# Tuning a minibinder against a round goby C-type lectin domain

The target is a C-type lectin domain-containing protein from the round goby, Neogobius melanostomus. The site is made mostly of loops and strands. One loop presents Y130, G131, P132 and I133, with W111 and H128 nearby, while E114, N116 and N138 form a more polar patch.

Target sequence: MAANGPLIVFLCLTGALLTAGDDPLHNGCTMGWSRFGTRCFKFFNSEKTWTMAEESCNNLGGNLASIHSDEENAFINGLINGPAWLGGNDMDQEGVWMWTDGSPWDYTKWWDGEPNNAGGIEHSLMIHAYGPIATSWNDYPSSKKMGYICVTVGIWS

Starting binder, 92 residues: MSFLEQLEQEMDEYIERQRQKGVPEDMLEKLRFYKSRSKNMAEFQLEKFEDENGPGASEEAREKLRRKIRKILEEVFGQLDELIEEDRRRRQ

A model of the two together, with the target as the first chain:
């Protein structure tokens, strides 16, 4: 077999495309994920506690989603079918909110009067949608199960 | 009629008006989806308020919450109007 440059390059490219097991990129995101800016998001209907949801996102190479603008909040609204966990938490220090992905805590969309840490138990950030683009945030007991949104960084050329 | 029943009736009347105007059934199904979302949000906020404040909450505080929920629903209706108009233009 004469495996010269063109044939080897073709097989490598074909193999790379086939072995790029994260599916061919669609707009910089893995198949089934939705792009906003440089990030990719996906809603998972499987109900999990906050910790289990974060672990699930970690297993996919990401985190529970962070949100940094009204536009991104509205985009997330279009992905969810019901209430969903986000990456917001104050587990390291009560009252000091952080995103699990390490991004800055620079935007909020709290329902008025939230967060309230009711009941003296561990709470995490959830989002609740009510219109085509209207959403708001609550803190909610981390032990409750609901759907969740993961975020990853996209790949661009 | 309870506050939640009033909200649900208002949403049902809105959707019926859109049906009578000739809004296509697939769009009406979207409106029913957003009705369900809005009802669930209102139920959640009312229940959370009661759990956190209990029977000791003033009627003034309860009415403030109801007004907040109604303002949000007015925003939803405006968004639905725009969604319907955008869809109408796409079908032409």
């Amino acid at each position: 077999m004469a495996a010269n440059g063109p044939l080897i390059v073709f097989l490598c490219l074909t193999g790379a495309l086939l072995t790029a097991g994260d599916d061919p990129l669609h707009n910089g995101c893995t198949m089934g994920w939705s792009r906003f800016g440089t990030r990719c998001f996906k809603f998972f209907n499987s109900e999990k506690t906050w910790t289990m949801a974060e672990e699930s996102c970690n297993n996919l190479g990401g985190n529970l989603a962070s949100i940094h603008s009204d536009e991104e909040n509205a985009f997330i609204n279009g992905l969810i079918n019901g209430p969903a966990w986000l990456g917001g938490n104050d587990m390291d220090q009560e009252g000091v909110w952080m995103w699990t992905d390490g991004s800055p805590w620079d935007y909020t969309k709290w329902w008025d009067g939230e967060p309230n840490n009711a009941g003296g138990i561990e709470h995490s950030l959830m989002i609740h949608a009510y219109g085509p683009i209207a959403t708001s945030w609550n803190d909610y007991p981390s032990s409750k199960k609901m759907g969740y949104i993961c975020v990853t960084v996209g790949i661009w050329s | 009629m309870s506050f939640l029943e009033q909200l649900e009736q208002e949403m049902d009347e809105y959707i019926e008006r859109q049906r009578q105007k000739g809004v296509p059934e697939d769009m009406l199904e979207k409106l029913r989806f957003y009705k369900s979302r809005s009802k669930n949000m209102a139920e959640f906020q009312l229940e959370k308020f009661e759990d956190e404040n209990g029977p000791g909450a003033s009627e003034e505080a309860r009415e403030k919450l109801r007004r907040k929920i109604r303002k949000i629903l007015e925003e939803v209706f405006g968004q639905l109007d725009e969604l319907i108009e955008e869809d109408r233009r796409r079908r032409q």

The binder meets the site with its second and third helices. All structures here are predictions, and the outcomes come from assessing those modelled interfaces, so nothing has been measured. Every change is made in the binder, and each mutant is compared with the parent sequence, the best design up to that point.

## Around the Y130 loop

R37Y is predicted to diminish binding sharply. In the parent sequence, R37 reaches from helix 2 to hydrogen bond with the target's N77 side chain and the backbone at N77, I80 and G131, while lying against Y130. With tyrosine there, the complex has no reliable predicted arrangement. Arginine is flexible and rich in hydrogen bond donors, and a rigid ring may simply not fit the space it threads through.

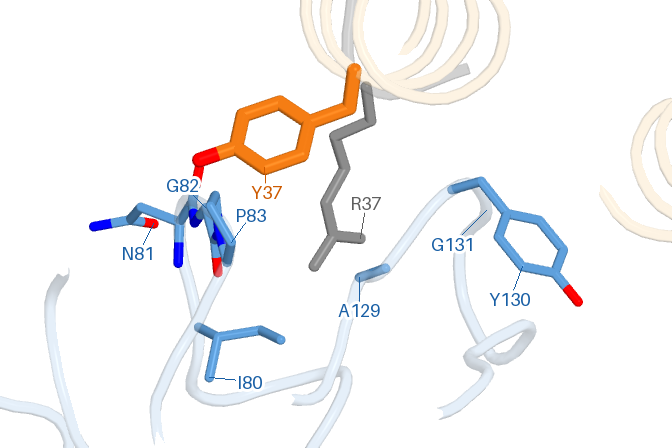
R37Y overlaid on the parent's pose near target I80, Y130 and G131, with the old side chain in gray, the new one in orange and target residues in blue. Dashes in these pictures mark polar contacts in a single prediction; the text goes by what most predictions agree on, which may be fewer bonds.

F33L+Q79H leaves predicted affinity about where it was. F33 has no consistent contact with the target, and leucine only grazes the target's N81. On helix 3, histidine rests against the target's P132 and I133 just as glutamine does. The binder's R37 adds a contact with target A129, but the interface is otherwise much the same, and neither change is kept.

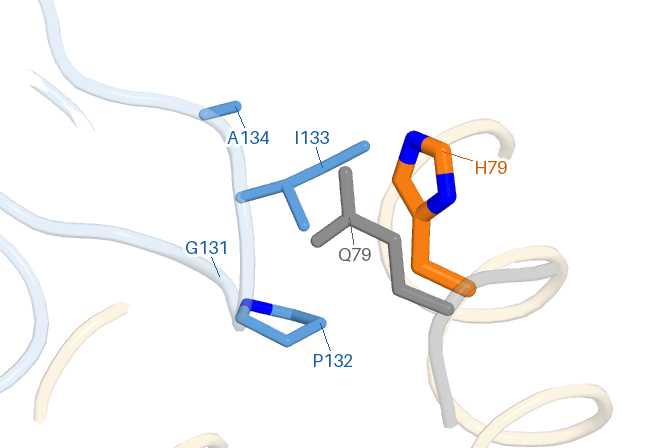
Q79H beside target G131, P132, I133 and A134.

With I72A, predicted affinity rises. The isoleucine on helix 3 sits against both W111 and Y130 of the target, whereas alanine touches only Y130. Elsewhere, the binder's K48 gains a salt bridge to target D139. Giving up a hydrophobic contact would normally be a cost, so one possible reading is that isoleucine crowds these rings and a methyl group lets the helices settle more comfortably. I72A joins the parent sequence.

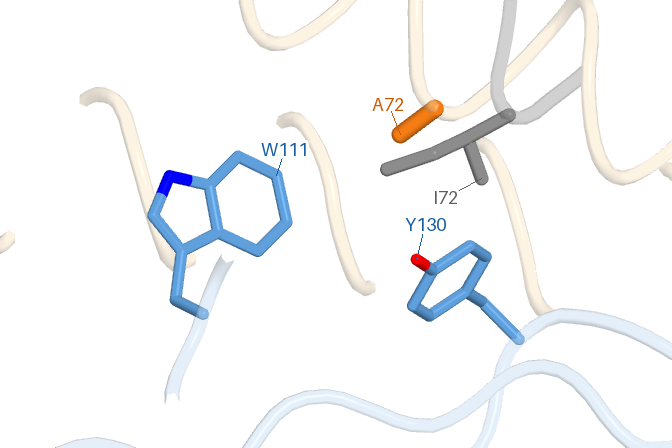
I72A next to target W111 and Y130.

## The hydrophobic surface from Y140 to P132

For F44N+L80M, the predicted effect is strongly negative, and the mutant cannot be placed on the target with confidence. In the parent sequence, F44 covers the target's M126, H128, N138 and Y140, while L80 leans on P132. Asparagine is much smaller and more polar than phenylalanine, so losing that broad cover is the likelier cause. The two changes come together, however, and the methionine cannot be ruled out.

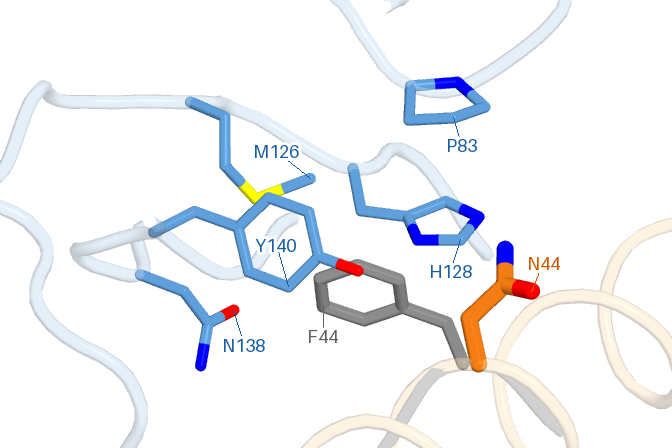
F44N overlaid on the parent's pose, with target M126, H128, N138 and Y140.

Y34W makes little difference to predicted binding. Tyrosine lies over the target's G131 and P132, and the larger tryptophan keeps those contacts while extending to Y130. The binder's R37 also picks up target N81, but K48 loses its salt bridge to target D139. Either aromatic ring seems to suit this stretch of loop, and the parent sequence keeps Y34.

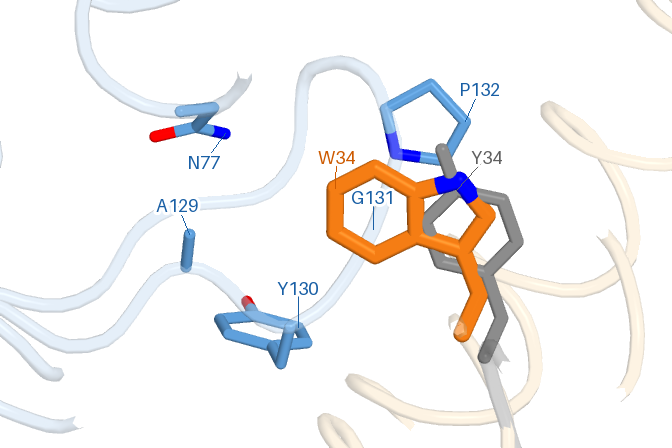
Y34W beside target Y130, G131 and P132.

M41I is expected to reduce affinity substantially. Methionine contacts the target's H128 and Y130, and isoleucine contacts both of these plus W111, so the contacts alone do not explain the loss. Shape may be responsible. Isoleucine branches at its first side-chain carbon, putting bulk close to the helix, where it could be awkward among the target's rings.

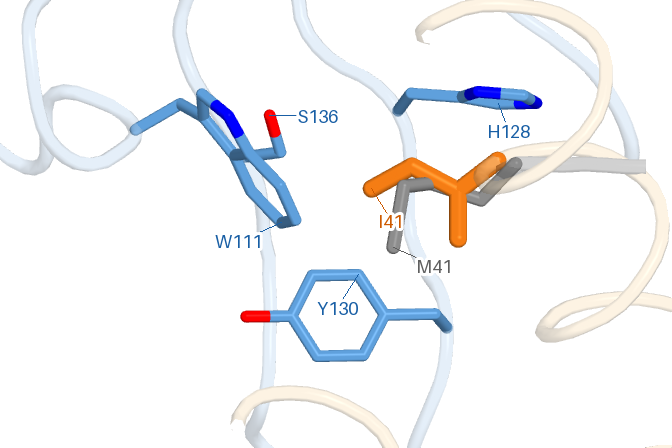
M41I among target W111, H128, Y130 and S136.

S38F+L80V is predicted to boost binding. Serine hydrogen bonds to the backbone of the target's Y130, and phenylalanine trades that bond for packing against the same residue. At binder position 80, valine retains leucine's contact with target P132. Meanwhile R37 gains a hydrogen bond to the target's G131 backbone, and K48 gives up its salt bridge to D139, which suggests that bridge is dispensable. An aromatic partner for Y130 is a plausible source of the gain, though neither change is tested alone. Both enter the parent sequence.

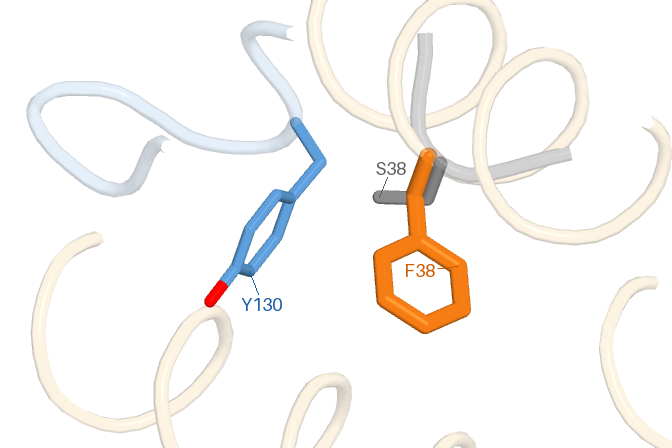
S38F next to target Y130.

## The polar patch at E114 and N116

Predicted affinity falls with K48I. The lysine forms a salt bridge with the target's E114, hydrogen bonds to N116 and lies along N138 and Y140. Isoleucine retains only the Y140 contact. New interactions appear, between binder F44 and target P83 and in a salt bridge from binder D51 to target K144, but they do not make up the difference. The patch seems to favor a long side chain with a positive tip, and K48 stays.

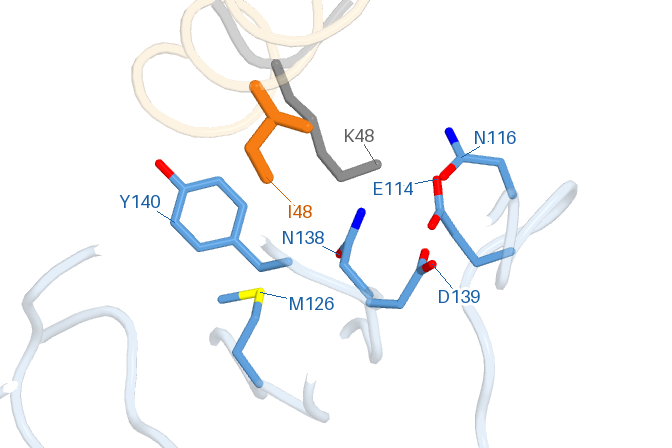
K48I with target E114, N116, N138 and Y140.

E52V has a large negative predicted effect, leaving no dependable model of the complex. One helical turn beyond K48, the glutamate hydrogen bonds to the target's N116 and touches A118. Valine cannot make that bond, and it is also less at home in a helix. Either could contribute, although the loss is larger than such a modest set of contacts would suggest.

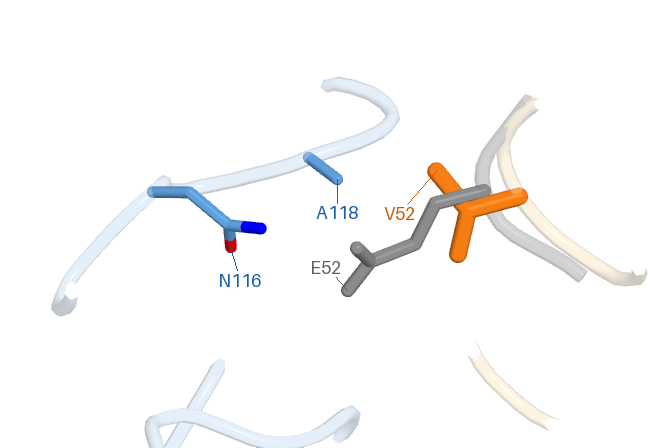
E52V overlaid on the parent's pose, beside target N116 and A118.

## Along both helices and out to the rim

For R37Q, the predicted effect is roughly neutral. Glutamine drops arginine's hydrogen bonds to the target's N77 and I80, but keeps the one to the G131 backbone and rests against A129 and Y130. This puts R37Y in a new light: neither the positive charge nor the full hydrogen bond network appears necessary. What arginine and glutamine share, and tyrosine lacks, is a slim, flexible chain leading to a polar tip. The parent sequence retains R37.

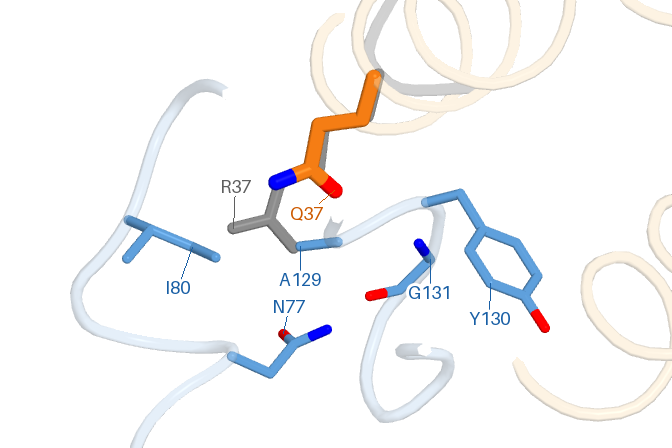
R37Q with target N77, I80, A129, Y130 and G131.

Q79E is expected to enhance affinity. In the current parent sequence, glutamine lies against the target's P132, I133 and A134 and hydrogen bonds to the backbone of I133 and A134. Glutamate makes the same contacts, so the gain does not come from a new partner. A charged carboxylate may be a better acceptor for backbone NH groups than a neutral side chain, which would also fit the lack of benefit from the mutant carrying histidine here. Q79E is carried forward.

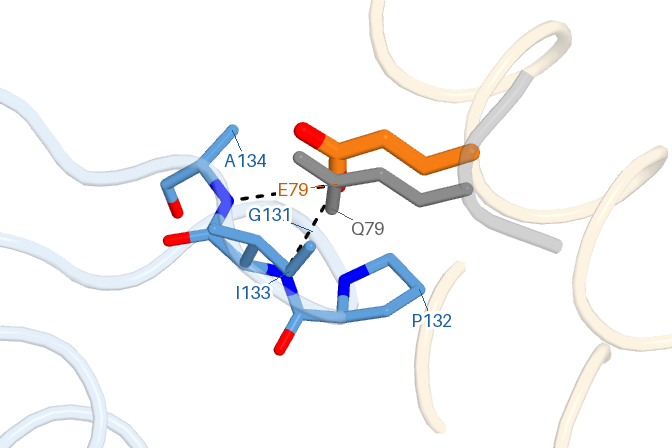
Q79E beside target P132, I133 and A134.

K48N is predicted to diminish binding severely, and no trustworthy bound structure emerges. The change removes the lysine that links the target's E114, N116, N138 and Y140. Asparagine is polar, but it is short and uncharged, so polarity alone appears insufficient. It may fare worse than isoleucine because it also offers little hydrophobic surface to Y140.

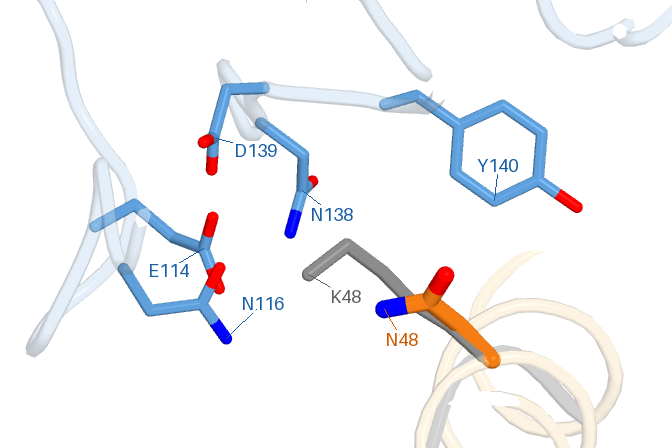
K48N overlaid on the parent's pose, with target E114, N116, N138 and Y140.

When V76G is introduced, predicted affinity falls. Valine sits against the target's Y130 and G131, whereas glycine only skims the loop from Y130 to P132. The binder's R37 also loses its contact with Y130 and its hydrogen bond to the I80 backbone. Removing the side chain probably leaves a gap, and glycine may loosen helix 3 as well. V76 stays in place.

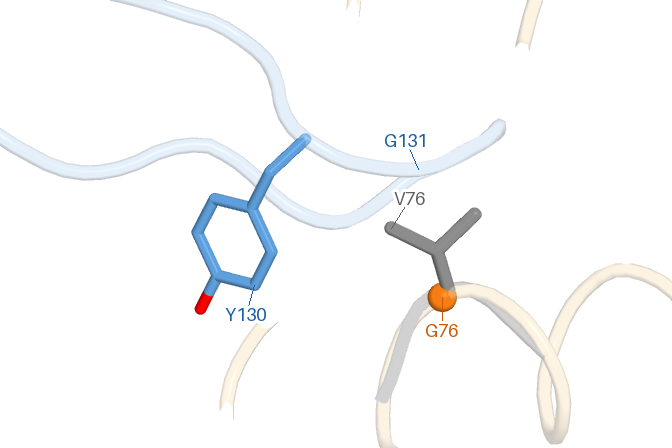
V76G near target Y130 and G131, with the parent binder overlaid on the mutant's pose.

N40S+M41F leaves predicted binding essentially unchanged. Asparagine and serine both just brush the target's H128. Phenylalanine keeps methionine's contacts with H128 and Y130 and adds W111, while the binder's R37 and E75 gain contacts with target A129 and Y130, respectively. Isoleucine reaches the same target residues with a far poorer result, which supports the idea that branching near the backbone is the problem at position 41, although N40S and a different parent sequence blur the comparison. Neither change is kept.

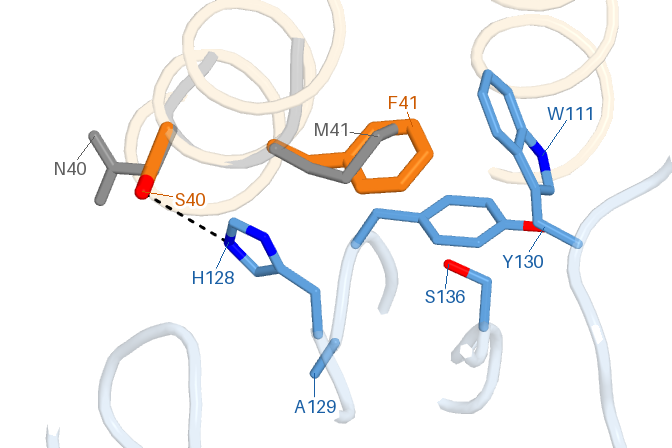
M41F and N40S with target W111, H128, Y130 and S136.

D51N has no appreciable effect on predicted affinity. The aspartate makes only glancing contact with the target's K144, and asparagine has no stable partner. Its charge apparently matters little at this edge of the interface, and the parent sequence keeps D51.

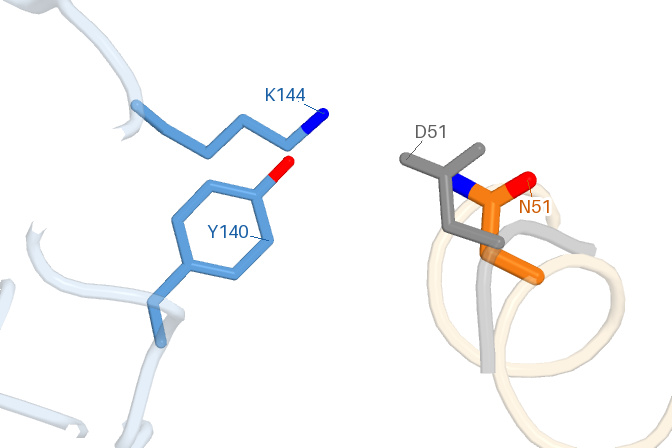
D51N near target Y140 and K144.

## What the site asks of a binder

The best design carries S38F+I72A+Q79E+L80V. Its interface is modelled with confidence, and its predicted affinity is far above that of the starting binder.

Final sequence: MSFLEQLEQEMDEYIERQRQKGVPEDMLEKLRFYKSRFKNMAEFQLEKFEDENGPGASEEAREKLRRKIRKALEEVFGEVDELIEEDRRRRQ

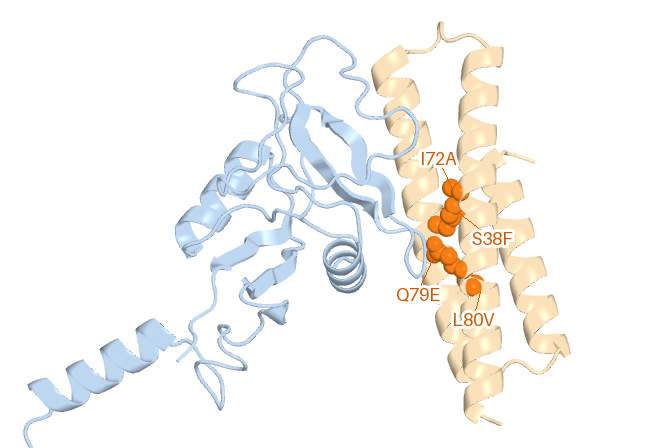
The final complex, with the target in pale blue, the binder in pale orange and side chains that differ from the start as orange spheres.

The predictions favor a fitted hydrophobic surface around the target's Y130, supplied by binder F38, M41, A72 and V76. Small is preferred at 72, while 76 needs more than glycine. Position 41 suits methionine and seems to accept phenylalanine, but not isoleucine. Nearby, the binder's Q45, L65, K68 and I69 meet target W111, though none is varied here. F44 covers the target's strands and is best left aromatic, on the evidence of one double mutant. Target P132 takes an aromatic ring at binder position 34, with V80 and L83 alongside.

Among the polar contacts, the predictions favor lysine at binder position 48 for target E114 and N116, glutamate at 52 for N116, and glutamate at 79 for the backbone of I133 and A134. Position 37 wants a flexible hydrogen bond donor, either arginine or glutamine, while rim positions 33, 40 and 51 appear forgiving. The changes to avoid are tyrosine at 37, short or uncharged replacements for K48, isoleucine at 41, valine at 52 and glycine at 76.